# Nanobody mutants against a MgtE intracellular domain-containing protein

The target is the magnesium transporter MgtE intracellular domain-containing protein from Bacilli bacterium, possibly a single domain of it.

Target sequence: MDIKKIIPFLDDESLNLLVDKALEGKISESELVYALPFLSQEHITKVYQAIVEKRITFKIEVLLPFMSEALVEDLYSKVINKETDIIDEAVILPFLKPDKIKSMFINYINKL

Starting nanobody, numbered sequentially along the chain: EVQLVESGGGLVQAGGSLRLSCVASGIGANVDDMAWYRQPPGNERDWVATIIDDQTKYADSVKGRFTVSRDNAKNTLYLQMNSLEPEDTATYYCWDMDSPIWGQGTLVTVSS

The predicted pose of the binder on its target:
Amino acid sequence: MDIKKIIPFLDDESLNLLVDKALEGKISESELVYALPFLSQEHITKVYQAIVEKRITFKIEVLLPFMSEALVEDLYSKVINKETDIIDEAVILPFLKPDKIKSMFINYINKL
Amino acid sequence: EVQLVESGGGLVQAGGSLRLSCVASGIGANVDDMAWYRQPPGNERDWVATIIDDQTKYADSVKGRFTVSRDNAKNTLYLQMNSLEPEDTATYYCWDMDSPIWGQGTLVTVSS
């Protein structure tokens, strides 16, 4: 059975189980990708934290479009403060809200 | 490597229609397992529709107004958008689940 083809059609209970197994490292990246559109923000947050804490291996760029504003800002903060090197800061910029970008620019220019 | 290029976006008045295209190119490119997403200005990326082989699923907000289809001979995914509303204003992205990879996006602006 090609489980990837079934994943998009799973109910919420099955998606919860899938995420639990993913956090245990038992679900491949390609399988988890098929679930991403249907995951809750709670699930996305757990997956994000597991990646940043290196508990699982997953390309953060693939998760990035599904992350809340708060998670995107957290990732950006960690990258610019060199707390992680999992992604180039330039790749994050398109996902930041305009207000956040403005704040960063204003802070920079006021310190000149 | 696989590349996705969206096109067909533009300015349209409420009640109008647009058809978006997503062309997949590169070695091994296909449009078998695809999705459409959109990102309203200043907001998070939202799922719109998924097509897995011949099975389709739509977000409630677009059901009955949007139709996904593809032309395998042209490696092209389509999104037909009818009865457009200002709330449909967004950058629209196609997503190839197998790669996985995003396209660059095409902007749709729906004026009232």

All structures and binding effects described here are computed, and none is measured.

## 1. M97->T

With M97->T in CDR3, the mutant ranks worse than the starting nanobody. Threonine is shorter and more polar than methionine, but neither version is placed reliably on the target, so there are no contacts to explain the drop. The starting sequence remains the current lead.

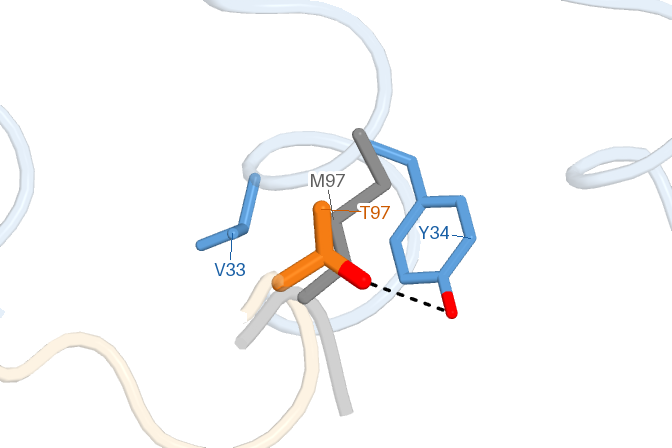
M97->T near target V33 and Y34, with the old side chain in gray, the new one in orange and target residues in blue. Each close-up shows one of several predicted models, with close polar atoms joined by dashes; a bond that most other predictions lack is treated as absent in the text.

## 2. D33->F

Computed binding goes down with D33->F in CDR1. The mutation trades a small, negatively charged side chain for a large aromatic ring. The binding geometry is uncertain before and after, so the loss cannot be tied to a particular contact. The binder keeps D33.

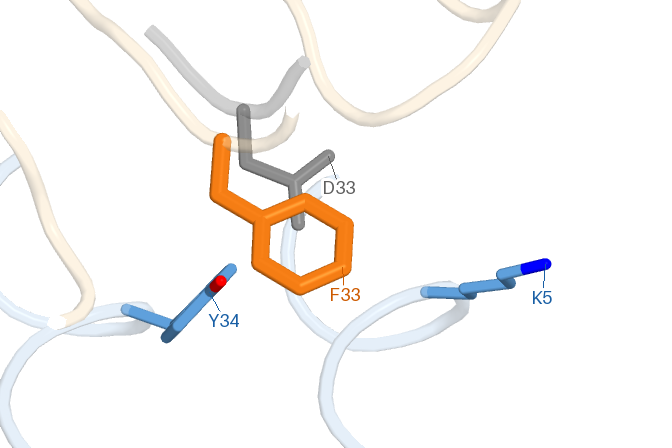
D33->F beside target K5 and Y34.

## 3. Q55->F

Q55->F in CDR2 leaves the ranking about level. An aromatic ring offers more nonpolar surface than glutamine's amide, yet the nanobody still finds no well-defined position on the target. The mutation is not carried forward.

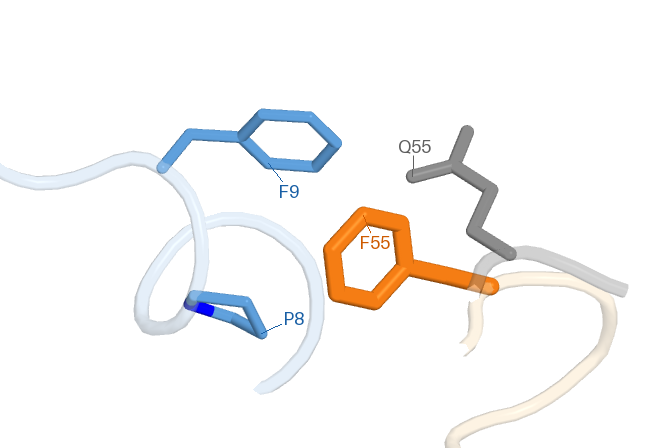
Q55->F with target P8 and F9.

## 4. M97->P

The CDR3 mutant M97->P ranks better and becomes the current lead. Where the methionine version had no dependable placement, the model now settles into an interface, with binder P97 resting against target Y34. Proline restricts the backbone and presents a compact nonpolar ring that suits an aromatic face. Either property may help, and threonine offers neither in the same way.

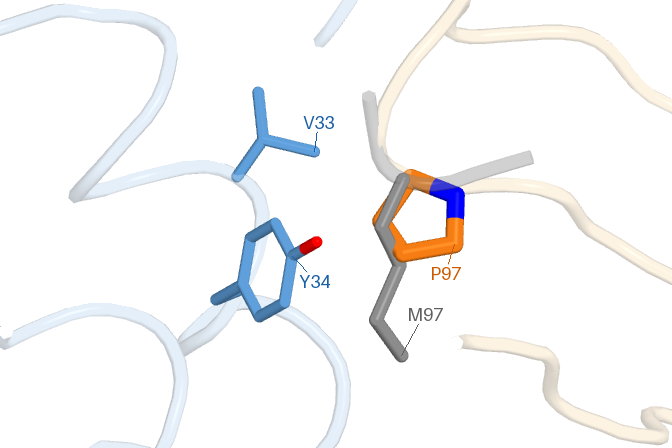
M97->P shown with target V33 and Y34.

## 5. T50->Y

T50->Y in CDR2 ranks worse than the current lead. Binder T50 only grazes target P8 and F38, which might suggest room for a larger residue. With tyrosine, however, the complex is no longer modelled reliably. The space may be too tight for a phenol ring, and threonine stays.

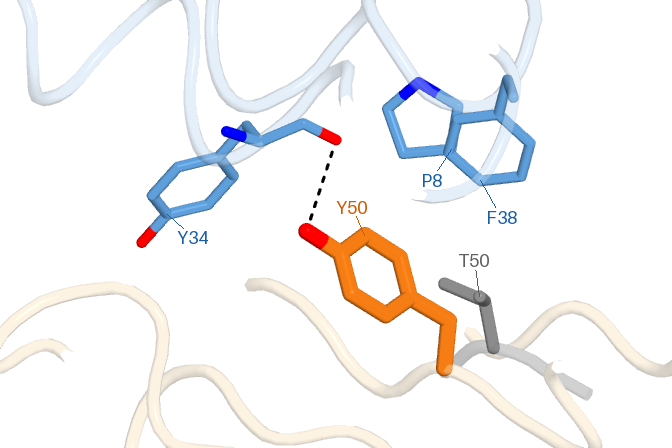
T50->Y among target P8, Y34 and F38.

## 6. W95->L

Computed binding goes down sharply for W95->L in CDR3. In the current lead, the tryptophan lies against target V33, P37 and F66, a nonpolar patch well matched to a broad, flat ring. The leucine mutant has no trustworthy placement. Hydrophobicity alone seems insufficient here, probably because leucine cannot cover the same surface. W95 is retained.

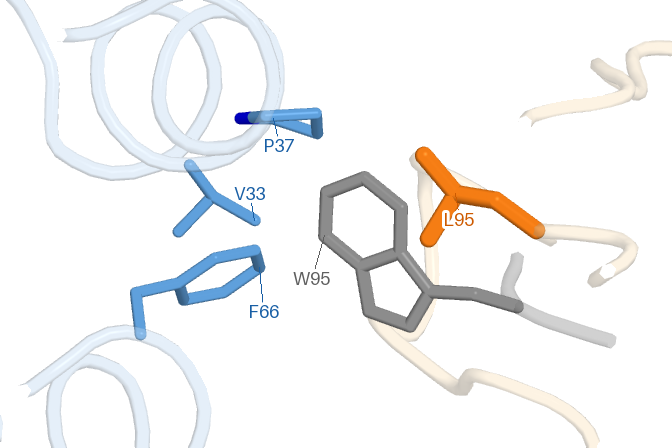
W95->L facing target V33, P37 and F66.

## 7. D33->S

The mutant carrying D33->S ranks worse. In the current lead, binder D33 sits against target K5 and Y34, forming a salt bridge with the lysine and a hydrogen bond with the tyrosine. Serine is shorter and uncharged, and the binding geometry becomes uncertain. Since phenylalanine also did worse, on the starting sequence, the carboxylate appears to matter more than size alone. D33 stays.

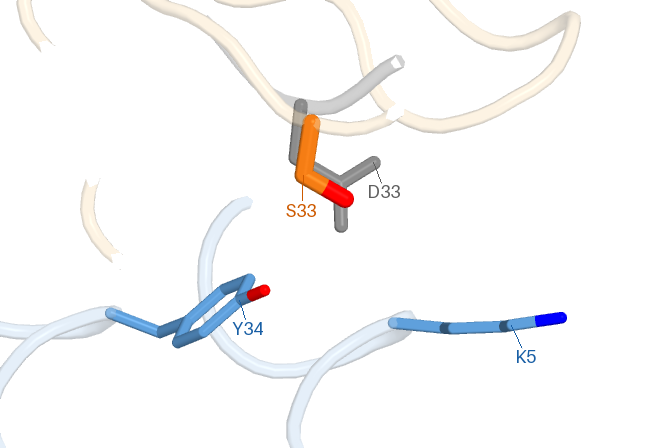
D33->S next to target K5 and Y34.

## 8. D53->V

With D53->V in CDR2, computed binding goes down. Binder D53 touches target K5 and pairs with its positive charge. Valine cannot make that salt bridge, and the mutant cannot be positioned with confidence. This edge of the site seems to favor an acidic partner, so the current lead keeps its aspartate.

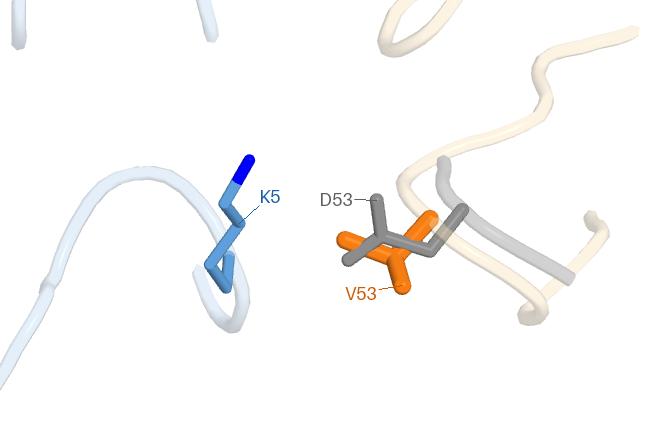
D53->V alongside target K5.

## 9. T56->E

T56->E in CDR2 ranks far worse and is dropped. Binder T56 only brushes target F9, yet the glutamate mutant loses its defined placement altogether. So light a contact does not explain so large a loss. An effect on the shape of the loop is possible, but nothing here establishes it.

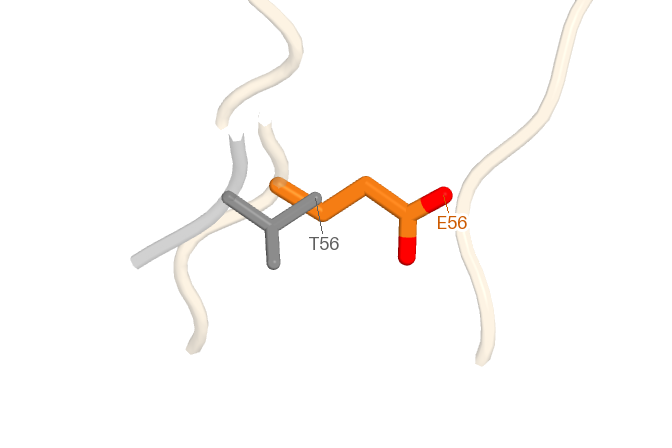
T56->E, with no target residue close enough to be drawn.

## 10. P100->T

Computed binding goes up strongly with P100->T in CDR3, and this mutant becomes the current lead. The proline only skims target V33 and V62, whereas threonine sits firmly against both. Elsewhere, binder T50 now makes solid contact with target F38.

Threonine's short, branched side chain plausibly fits the valines well, and removing proline may let the loop settle closer. The change at T50 suggests that the benefit reaches beyond the mutated residue.

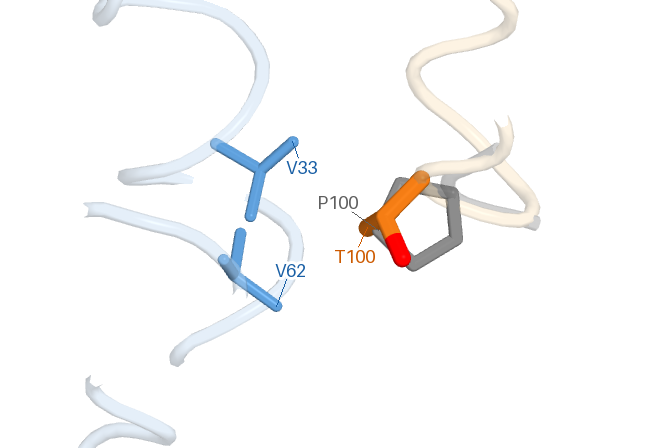
P100->T with target V33 and V62.

## 11. T100->E

The mutant T100->E ranks far worse than the current lead. Glutamate still reaches target V33 and V62, as threonine does, but it also brings a negative charge close to target E29. Repulsion between the carboxylates is the likely cause, perhaps with the added cost of holding a charge against nonpolar side chains. T100 is kept.

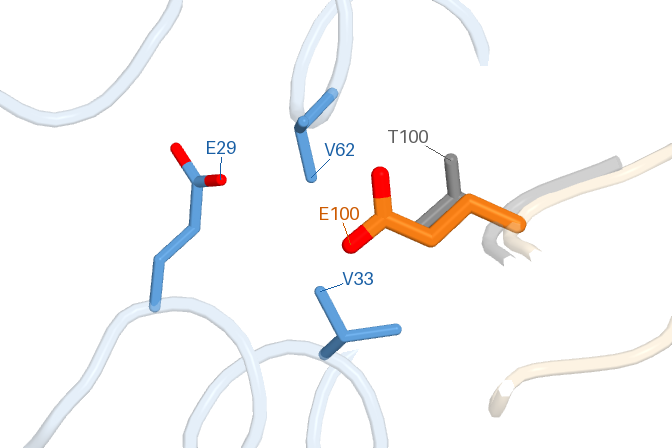
T100->E near target E29, V33 and V62.

## 12. D98->L

For D98->L in CDR3, computed binding goes down. Binder D98 forms a salt bridge with target K4 and both touches and hydrogen-bonds to target Y34. Leucine makes only glancing contact with those residues, and binder D53 also loses its close contact with target K5. A purely nonpolar side chain apparently cannot replace the polar interactions at this spot, and aspartate stays.

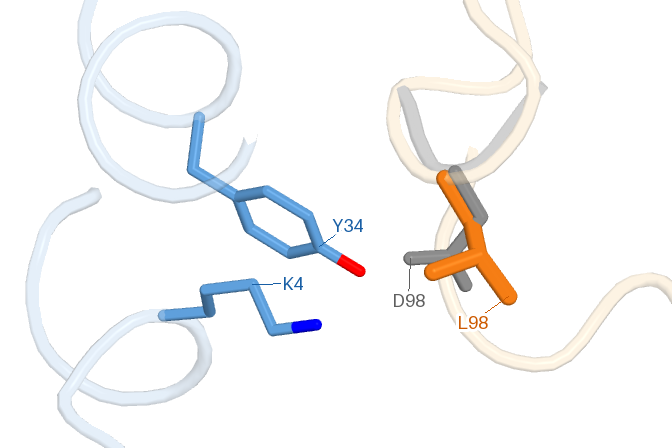
D98->L beside target K4 and Y34.

## 13. I52->Y

I52->Y in CDR2 ranks about the same as the current lead. Isoleucine nestles among target K5, P8, F9 and Y34. Tyrosine keeps P8 and Y34 and adds a hydrogen bond to the backbone of Y34, but gives up K5 and F9.

The neighbors shift too. Binder K57 gains contact with target P8 and loses F9, binder D33 no longer lies against target K5, and the salt bridge from binder D98 to target K4 disappears. Gains and losses seem to cancel, and I52 is retained.

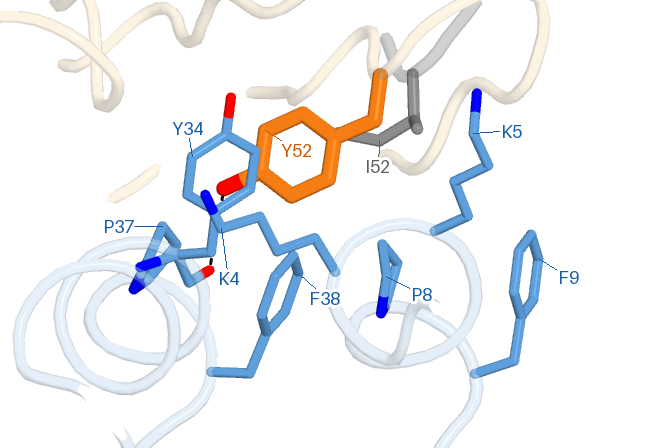
I52->Y surrounded by target K4, K5, P8, F9, Y34, P37 and F38.

## 14. I52->P

A steep fall in computed binding follows I52->P. Isoleucine's contacts with target K5, P8, F9 and Y34 give way to a complex with no reliable geometry. Proline has less reach than isoleucine or tyrosine, and its constrained backbone may distort CDR2. The current lead is unchanged.

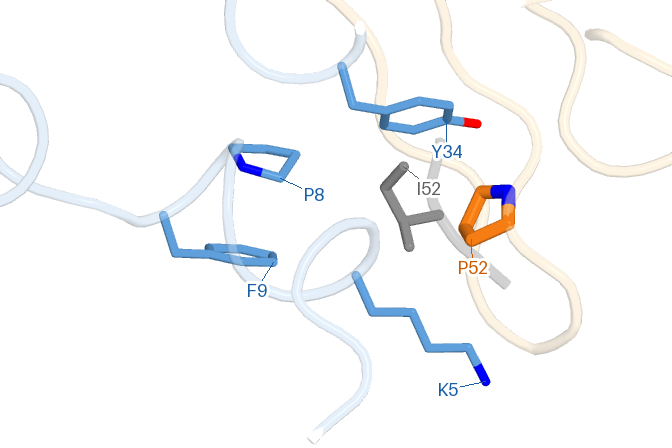
I52->P with target K5, P8, F9 and Y34.

## 15. I52->T

I52->T also ranks far worse and is set aside. Threonine holds on to target K5 but loses P8, F9 and Y34. Binder K57 also parts from target F38, and binder D98 loses its salt bridge to target K4.

Threonine is branched like isoleucine, but smaller and more polar. Taken together, the variants suggest that position 52 needs enough nonpolar bulk to reach target P8 and Y34, which isoleucine and tyrosine both supply.

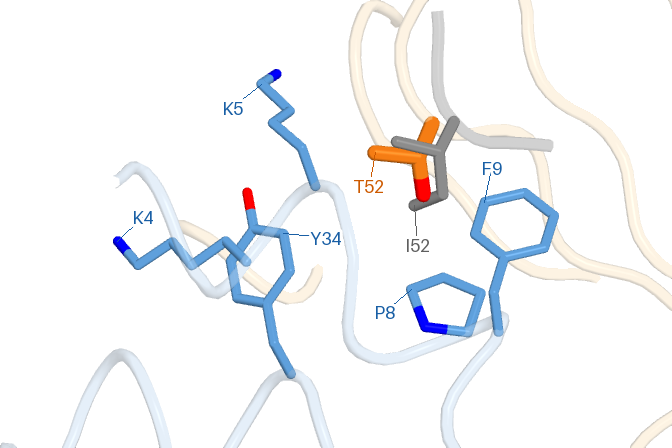
I52->T among target K4, K5, P8, F9 and Y34.

## 16. P97->W

With P97->W, computed binding goes down by a wide margin. Proline's contact with target Y34 is replaced by an uncertain placement of the whole nanobody. Tryptophan may be too bulky, but small size cannot be the whole story, because threonine did worse than methionine. Proline's particular shape or backbone restraint is the more consistent explanation, and it stays.

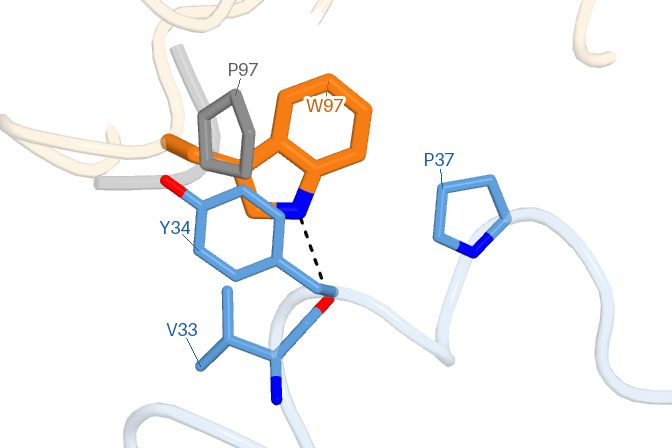
P97->W near target V33, Y34 and P37.

## 17. K57->F

The CDR2 mutant K57->F ranks far worse. Binder K57 hydrogen-bonds to the backbone of target P8 and lies along target F9 and F38. Phenylalanine touches P8 and F9, but cannot form the hydrogen bond and no longer reaches F38. Binder D33 and I52 also lose contact with target K5, including the D33 salt bridge.

Despite the aromatic surroundings, lysine seems the better fit, probably because it combines a flexible hydrocarbon stem with a hydrogen-bonding tip. K57 is kept.

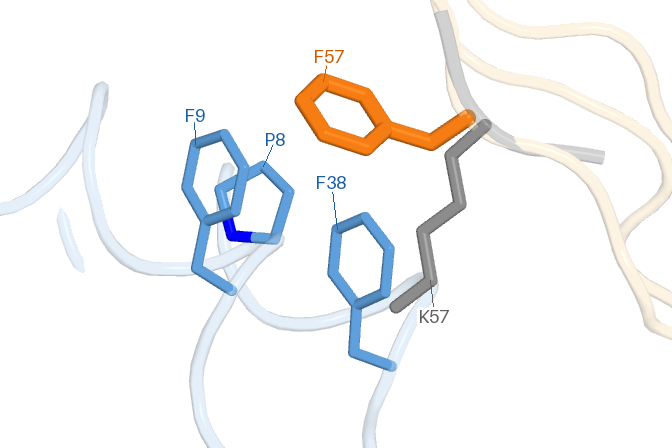
K57->F beside target P8, F9 and F38.

## 18. Q55->V

Computed binding goes up with Q55->V, which becomes the current lead. Both glutamine and valine rest against target F9. Around them, binder D54 gains a salt bridge to target K5 and binder K57 gains contact with target P8. In exchange, binder D33 loses its contact and salt bridge with K5, and binder I52 loses F9.

Compact, nonpolar valine may suit the F9 ring and reposition CDR2, though these mixed changes do not single out a cause. Phenylalanine made no clear difference here, but it was tried on the starting sequence, so the comparison is indirect.

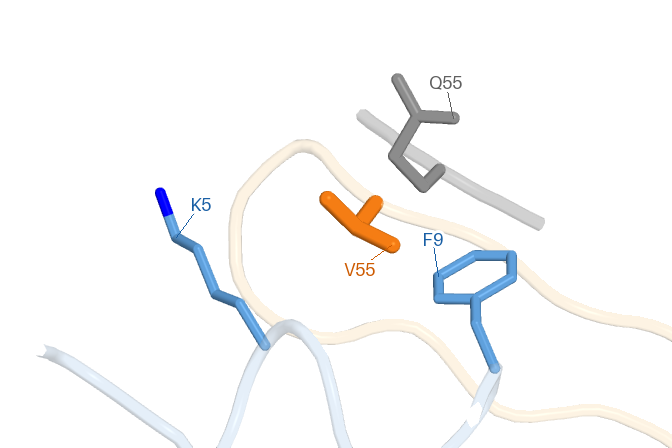
Q55->V with target K5 and F9.

## The final design

The best design overall carries Q55->V + M97->P + P100->T. It ranks far better than the starting nanobody, and its predicted interface is of moderate confidence.

Final sequence: EVQLVESGGGLVQAGGSLRLSCVASGIGANVDDMAWYRQPPGNERDWVATIIDDVTKYADSVKGRFTVSRDNAKNTLYLQMNSLEPEDTATYYCWDPDSTIWGQGTLVTVSS

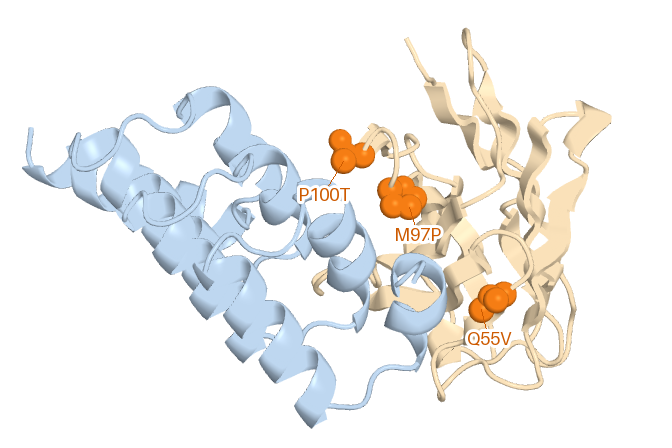
The whole final complex, with the target in pale blue, the binder in pale orange and the side chains that differ from the start as orange spheres.

## What this target wants from a binder

The predictions favor broad aromatic coverage of the target's nonpolar helical surface. Binder W95 spans target V33, P37 and F66, and leucine is a poor substitute. In the framework, binder Y37 meets target P37 and F66, W47 meets P37 and F38, and W102 meets P65 and F66. The backbone of binder G42 also hydrogen-bonds to target K97, and binder E44 to the backbone of target E69. These framework positions were not mutated, so their individual value is untested.

Around that core, fit appears to count for more than bulk. The favored binder residues are proline at 97 against target Y34, threonine at 100 against V33 and V62, threonine at 50 against F38, and valine at 55 against F9. Position 52 calls for a substantial, largely nonpolar side chain such as isoleucine, with tyrosine tolerated.

Near target K4, K5 and Y34, the models favor aspartates. In the final design, binder D53 and D54 pair with K5, while D33 and D98 hydrogen-bond to Y34. Binder K57 adds a hydrogen bond to the backbone of target P8.

The predictions argue against removing the charge at binder positions 33, 53, 57 or 98, shrinking 52 or 95, and placing large rings at 50 or 97. Acidic residues are not welcome everywhere: glutamate is strongly disfavored at binder position 100, near target E29, and also at 56, for reasons the contacts leave open.